The starting design is a 126-residue nanobody (VHH), and modelling cannot place it with confidence anywhere on its target, a transcriptional regulator from Stappiaceae (possibly just one domain of it). Every structure and every effect on binding described here comes from computation rather than experiment.

Target: MESESQLGLATVLSVCNGPSSLSRKLGGHPTPQAISQWNRVPAERVPEISNVTGVPRHVIRPDLYQVPSLAREQSSSSPQTSKNVGVDP

Starting nanobody: DVQLVESGGGLVQAGGSLRVSCAASGRTSNIYTMGWFRQAPGKEREFVAAILLIVNLTYYADSVKGRFTISRDSAKNTVYLQMNSLKPEDTAVYYCAASKSPNIERFFLGEVVDYWGQGTQVTVSS

Here is the predicted structure of the unmutated complex.
Amino acid sequence: MESESQLGLATVLSVCNGPSSLSRKLGGHPTPQAISQWNRVPAERVPEISNVTGVPRHVIRPDLYQVPSLAREQSSSSPQTSKNVGVDP
Amino acid sequence: DVQLVESGGGLVQAGGSLRVSCAASGRTSNIYTMGWFRQAPGKEREFVAAILLIVNLTYYADSVKGRFTISRDSAKNTVYLQMNSLKPEDTAVYYCAASKSPNIERFFLGEVVDYWGQGTQVTVSS
């Protein structure tokens, strides 16, 4: 769970090309320095970061978000999805 | 400039298995999502399976869940679709797809697909 959230943060930073770019996409707050201190994306930041980066919420914080119900024709059954259990209809 | 080359299609009896492959070449460093779509004659292309490459998360259409497995070999930039318990309804041209976006929800709809393969025919006889 912790390592998965670390991978979520790493994915966000990869897509954005680093903390400075992410900070700019978020309007300058939090600062790049604050983002650099994260070991995972803070829960309250996940929706906005998902929106500006395209990274799914369940990738950013798999401990907080399940595979979205908007993927209604999709639920994961692969070994990688044991931590991302889909409970969609 | 990414090129996707599918292989491994063919004819198989119902209940059988087949593995299709998609090799990606070119400037692949910005590819975050790869997957498979299929199109049967007279039908719209539909999502089959996808993998988010950096986190190795996999996603499946309900119609193939439990029967198909997507996997990757990062050393070869190759994605595989293992298809088991095949049904005549699985008969289609299977297309490899790749995206520079991690947005899997739009990928399911084909909206952020940047590259398509040529397709490989899979035919399941009854």

Residues are numbered sequentially along each chain, not by an antibody scheme, and belong to the nanobody unless marked as the target's. Each design is made from, and compared with, the best one so far, called the parent.

## Design 1: positions 54 and 57

Q: I54 and L57 lie in CDR2 and have no reliable contacts yet. What do I54→A and L57→P do to predicted binding?

A: They weaken it, and the placement stays uncertain. Alanine offers less hydrophobic surface and proline constrains the backbone, but there are no contacts to show whether either is the cause. The starting design remains the parent.

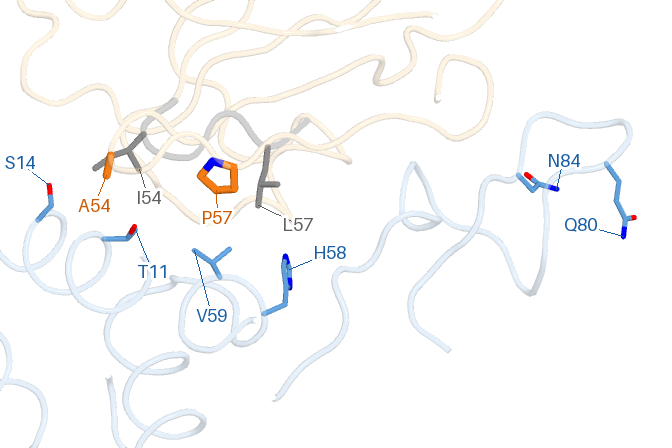
I54→A and L57→P near target T11, S14, H58 and V59, with old side chains in gray, new ones in orange and target residues in blue. Here and below, any dashes link polar atoms that lie close in one sampled model; the text counts only contacts that most of the models share.

## Design 2: positions 56 and 57

Q: N56, also in CDR2, has no known partner either. After N56→L and L57→S, is the nanobody predicted to bind more or less avidly?

A: Less avidly, it seems, again without a dependable pose. This design and the previous one both remove L57, hinting that its hydrophobic side chain is useful, though neither tests that alone. The pair is dropped.

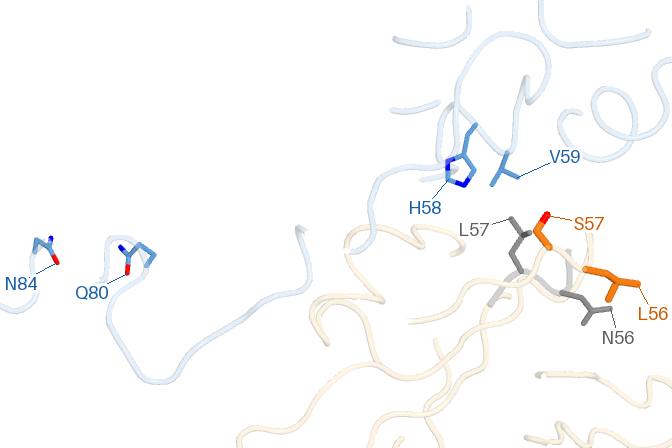
N56→L and L57→S near target H58, V59, Q80 and N84.

## Design 3: position 108

Q: F108 in CDR3 has no established contact. Does F108→Y raise, lower or preserve predicted binding?

A: It raises it. A pose emerges in which Y108 rests against L70, in a target loop. An aromatic ring suits a leucine neighbor, but phenylalanine has a ring too, so this contact does not explain why the added hydroxyl helps. This design becomes the parent.

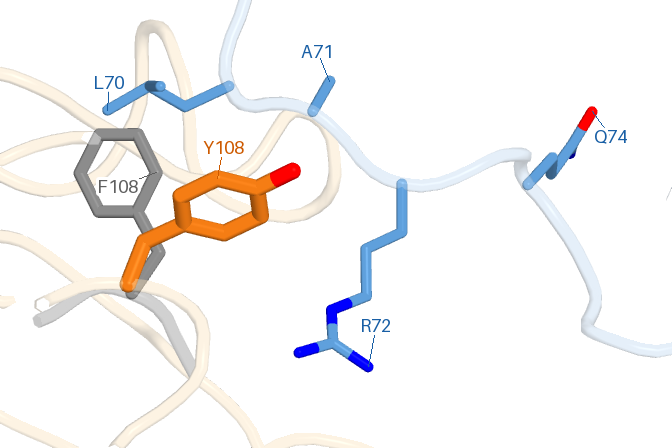
F108→Y beside target L70, A71, R72 and Q74.

## Design 4: position 109

Q: L109 in CDR3 only grazes target R72. Which direction does predicted affinity move with L109→Y?

A: Upward. Y109 lies against target R72 and hydrogen-bonds to its backbone. The nanobody also repositions, bringing Y32 against target S14. Tyrosine probably suits this spot because it offers both a flat face for arginine to lie along and a polar tip. The replacement is kept.

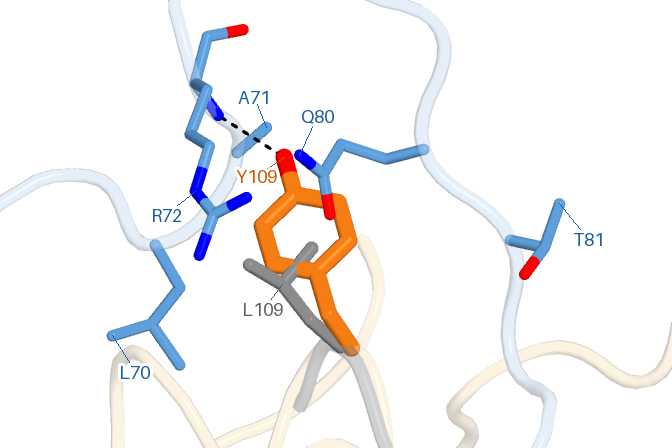
L109→Y near target L70, A71 and R72, with the old nanobody laid onto the new pose.

## Design 5: positions 32 and 103

Q: Y32 in CDR1 sits against S14 and V15 of a target helix, hydrogen-bonding to the side chain and backbone of that serine. N103 in CDR3 brushes target G54 and P56. Do Y32→F and N103→Q improve predicted binding over the parent?

A: Yes, it improves. F32 stays against target S14 and V15 without the hydrogen bonds, and the longer Q103 settles against target G54. As the nanobody adjusts, L52 and L57 meet target V59. Better hydrophobic packing may outweigh the lost bonds, but neither replacement can take the credit alone. Both are carried forward.

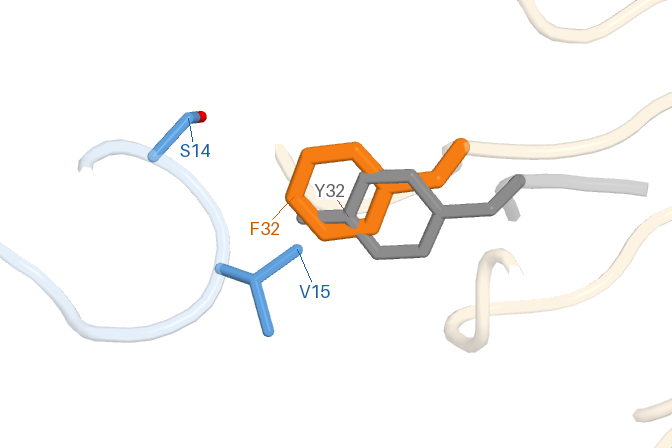
Y32→F beside target S14 and V15.

## Design 6: position 101

Q: S101 in CDR3 makes no lasting contact with the target. In predicted binding, is S101→T an improvement or a regression?

A: An improvement. T101 lightly touches target G54, and Y109 now also reaches target A71. Such modest contacts explain little, though the branched threonine may help steady CDR3. This is the new parent.

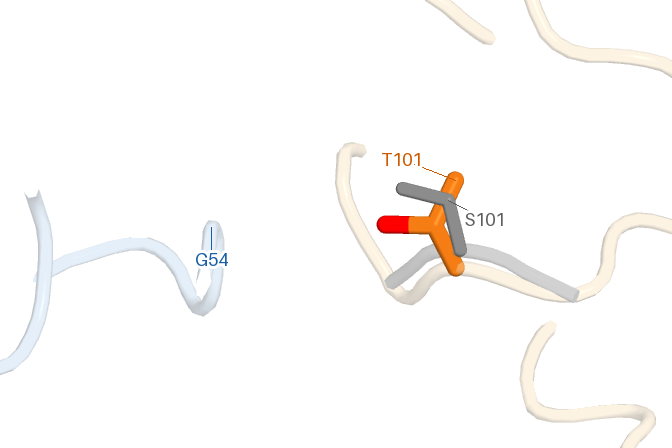
S101→T near target G54.

## Design 7: positions 32 and 103

Q: F32 covers target S14 and V15, while Q103 leans on target G54. What do F32→K and Q103→N do to predicted binding?

A: They weaken it greatly, and the nanobody can no longer be placed reliably. A charged, flexible lysine is a plausible mismatch for the valine surface, although the shorter side chain at 103 may contribute. The parent stands.

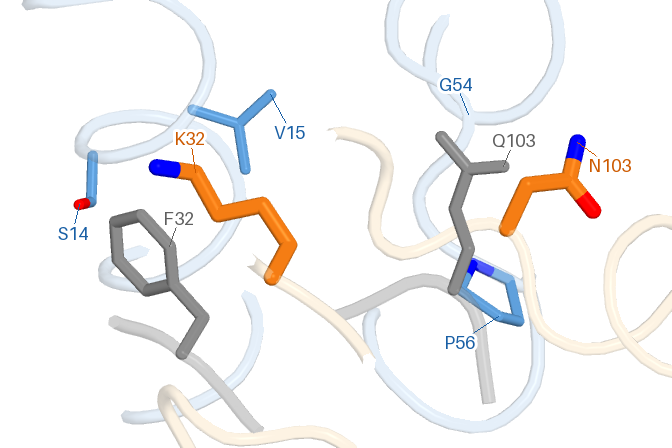
F32→K and Q103→N near target S14, V15, G54 and P56.

## Design 8: position 109

Q: Y109 contacts target A71 and R72 and hydrogen-bonds to the arginine's backbone. After Y109→T, is the nanobody predicted to bind more or less avidly?

A: Much less avidly, it seems. T109 finds no steady partner, the nanobody moves, and E111 loses its salt bridge to target R72. Y108 picks up a hydrogen bond to that arginine's backbone, which evidently does not compensate. Threonine keeps a hydroxyl but probably lacks the necessary reach and surface. Y109 stays.

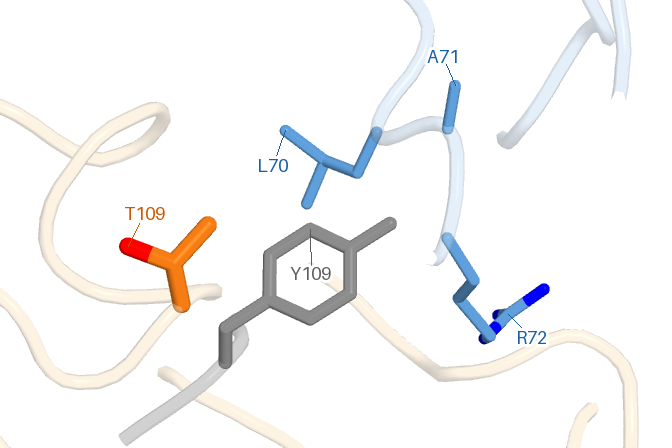
Y109→T near target L70, A71 and R72.

## Design 9: position 32

Q: The ring of F32 rests on target S14 and V15. Does F32→W raise, lower or preserve predicted binding?

A: It lowers it sharply. W32 touches the same residues, and E105 gains contact with target L70, but L52 parts from target V59 and I54 from target T11. The larger ring may prop CDR2 away from the target helices, so being aromatic seems not to be enough. F32 is retained.

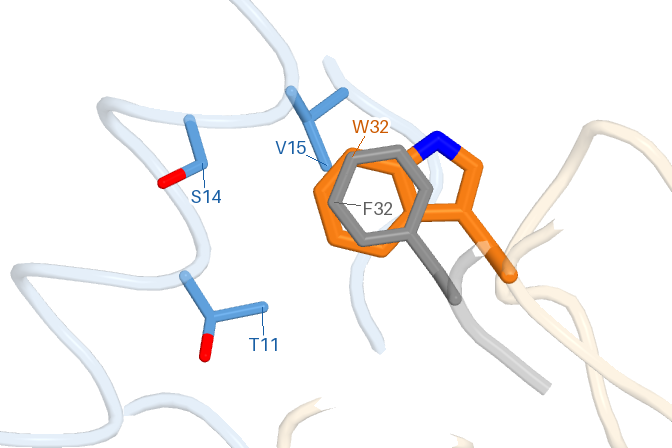
F32→W beside target T11, S14 and V15.

## Design 10: position 108

Q: Y108 lies against target L70 and A71. Which direction does predicted affinity move with Y108→M?

A: Steeply downward. M108 still meets target L70 but no longer A71. The nanobody shifts, Y59 and I104 both leave target L70, and the salt bridge from E111 to target R72 breaks. The rigid tyrosine may organize the cluster around this leucine in a way that flexible methionine cannot. The parent is unchanged.

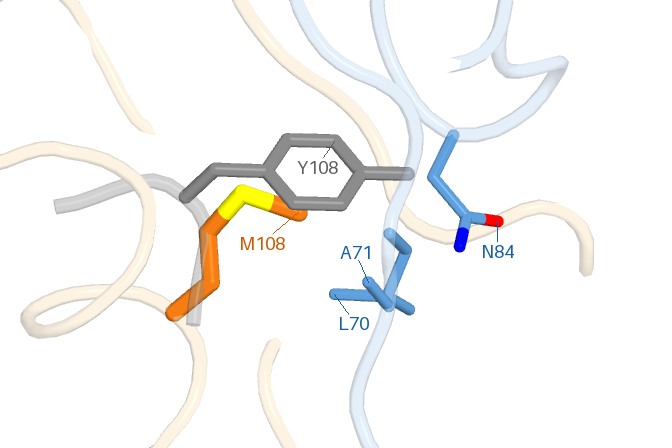
Y108→M near target L70, A71 and N84.

## Design 11: positions 108 and 109

Q: Between them, Y108 and Y109 hold target L70, A71 and R72, with Y109 bonding to the backbone. Do Y108→F and Y109→D improve predicted binding over the parent?

A: No, it declines badly. F108 keeps only target L70, and D109 just skims target V87 instead of pairing with the arginine, as its charge might suggest. In the altered pose, L52 loses target V59, while Y59 and I104 lose target L70. Design 8 suggests that removing Y109 could account for much of this, but the two effects cannot be separated here. Both tyrosines stay.

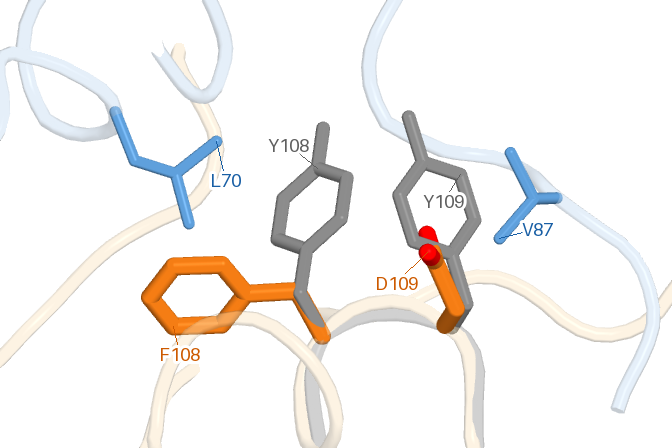
Y108→F and Y109→D with target L70 and V87, the old nanobody laid onto the new pose.

## Design 12: position 59

Q: Y59, at the end of CDR2, hydrogen-bonds to target H58 and nestles against target V67 and L70. In predicted binding, is Y59→W an improvement or a regression?

A: A large regression, with no trustworthy pose left. Tryptophan is bulkier and carries its hydrogen-bonding group in a different place, so it probably cannot serve the histidine and the hydrophobic residues at once. It is not adopted.

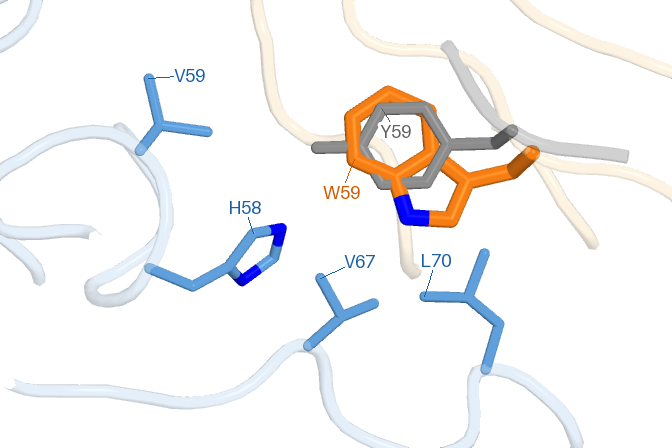
Y59→W near target H58, V59, V67 and L70.

## Design 13: position 59

Q: The parent's Y59 links target H58 with target V67 and L70. What does Y59→K do to predicted binding?

A: It weakens it severely, and the placement becomes uncertain. Lysine is long and can donate hydrogen bonds, but it has no ring and would bring a charge close to valine and leucine, probably a poor match. Y59 remains.

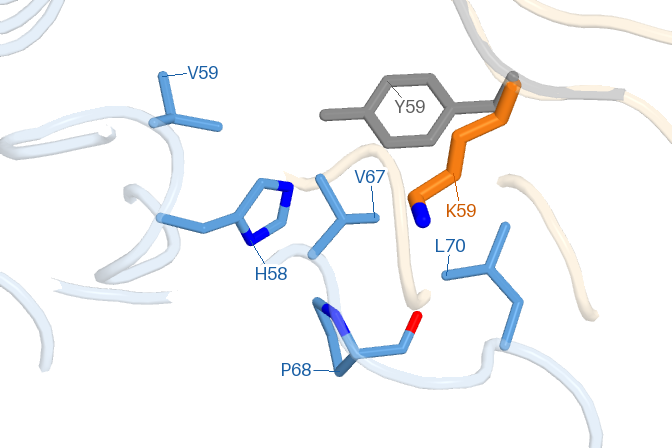
Y59→K near target H58, V59, V67, P68 and L70, with the variant laid onto the parent's pose.

## Design 14: positions 101 and 109

Q: T101 grazes target G54, and Y109 engages target A71 and R72, including the backbone hydrogen bond. After T101→V and Y109→S, is the nanobody predicted to bind more or less avidly?

A: Far less avidly, it seems. Neither new residue keeps a stable contact. The nanobody reorients and Q103 gains a hydrogen bond to the backbone of target G54, but E111 loses its salt bridge to target R72. The resemblance to design 8 points to the small side chain at 109, leaving the effect of V101 unknown. Neither replacement is kept.

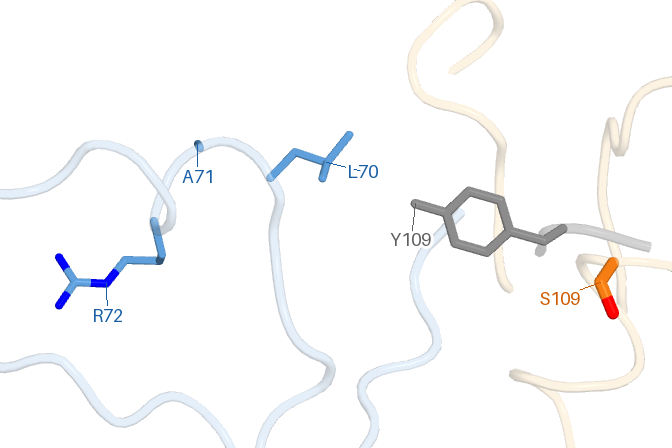
Y109→S near target L70, A71 and R72.

## Design 15: position 32

Q: F32 provides the CDR1 contact with target S14 and V15. Does F32→S raise, lower or preserve predicted binding?

A: It lowers it substantially, and no reliable pose is found. Serine is probably too small and polar to cover the target valine. Taken with the tryptophan result, this suggests a site suited to a medium-sized ring. The parent keeps F32.

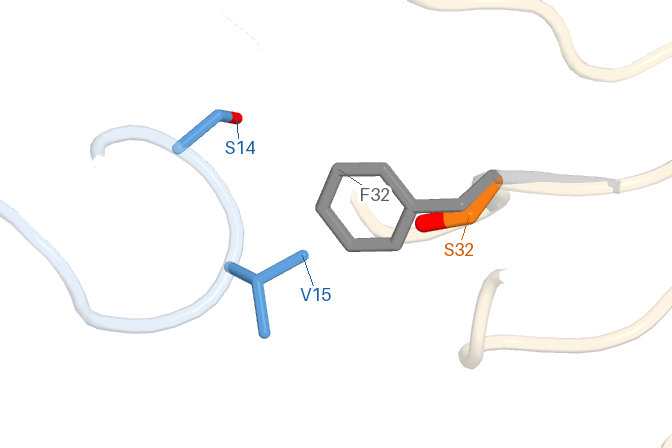
F32→S near target S14 and V15, with the variant laid onto the parent's pose.

## Design 16: position 105

Q: E105 in CDR3 rests against P68 in a target loop. Which direction does predicted affinity move with E105→A?

A: Nowhere much; it stays about level. A105 makes a glancing contact with target L70, and Y109 slips off target A71. The glutamate has no salt bridge to the target in the parent, which may be why its charge is dispensable. With no clear gain, E105 stays.

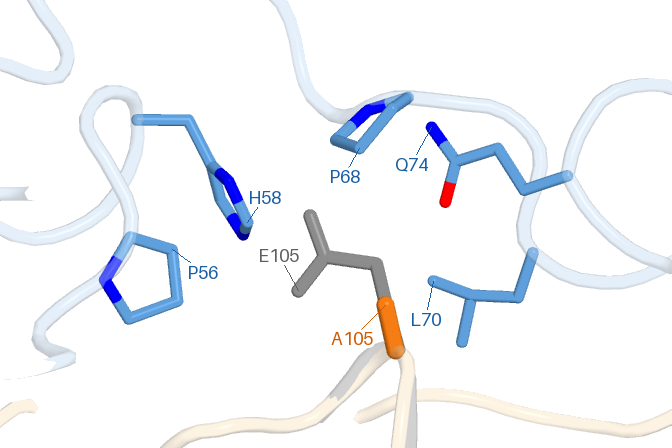
E105→A near target P56, H58, P68, L70 and Q74.

## Design 17: position 59

Q: Y59 bonds to target H58 while its ring meets target V67 and L70. Does Y59→G improve predicted binding over the parent?

A: No, it falls a long way, and the model cannot settle on a pose. Glycine removes both ring and hydroxyl and may loosen the backbone. Since larger, charged and absent side chains all fare poorly, the fit appears specific to tyrosine's shape and chemistry. The parent is retained.

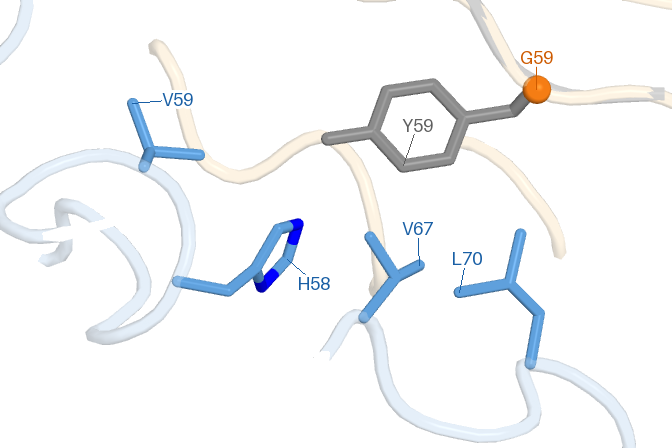
Y59→G near target H58, V59, V67 and L70, with the variant laid onto the parent's pose.

## The resulting nanobody

The best overall is design 6, which carries Y32→F, S101→T, N103→Q, F108→Y and L109→Y. It has a confidently modelled interface and is predicted to bind far better than the starting design.

Final nanobody: DVQLVESGGGLVQAGGSLRVSCAASGRTSNIFTMGWFRQAPGKEREFVAAILLIVNLTYYADSVKGRFTISRDSAKNTVYLQMNSLKPEDTAVYYCAASKTPQIERFYYGEVVDYWGQGTQVTVSS

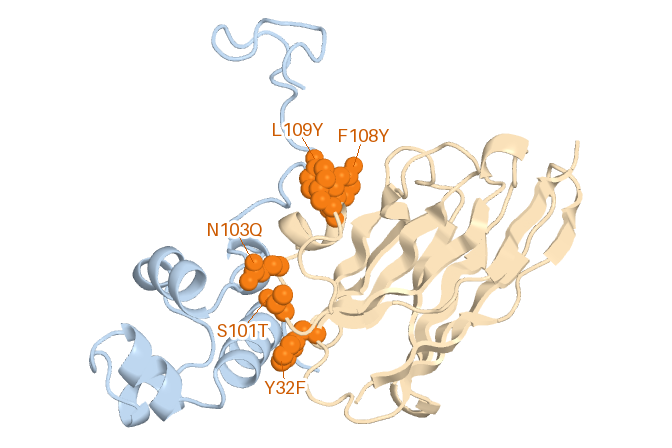
The whole final complex, with the target in pale blue, the nanobody in pale orange and side chains that differ from the start as orange spheres.

## What this target wants

On the target's helices, the predictions favor close-fitting hydrophobic side chains. F32 covers target S14 and V15, and I54 meets target T11. L52, V55 and L57 surround target V59, with the nanobody's V55 also reaching target L7. Nearby, P102 lies against the target's V15, V55 and P56, while Q103 and, more lightly, T101 touch target G54.

Along the target loop from V67 to R72, the predictions favor tyrosines. Y59 joins a hydrogen bond to target H58 with packing against target V67 and L70. Y108 and I104 gather around that same leucine. Y109 lies along target R72 and bonds to its backbone, while the acidic E111 pairs with its charge. Position 105 is more forgiving, accepting alanine about as well as glutamate.

The predictions argue against shrinking 109, exchanging the ring at 108 for a flexible chain, replacing Y59, or making 32 larger or small and polar. Lysine at 32 and the loss of L57 also look unfavorable, though they are tested only alongside other replacements. Above all, the models favor side chains that preserve their neighbors' fit, since a replacement can keep its own contacts and still cost others across the interface.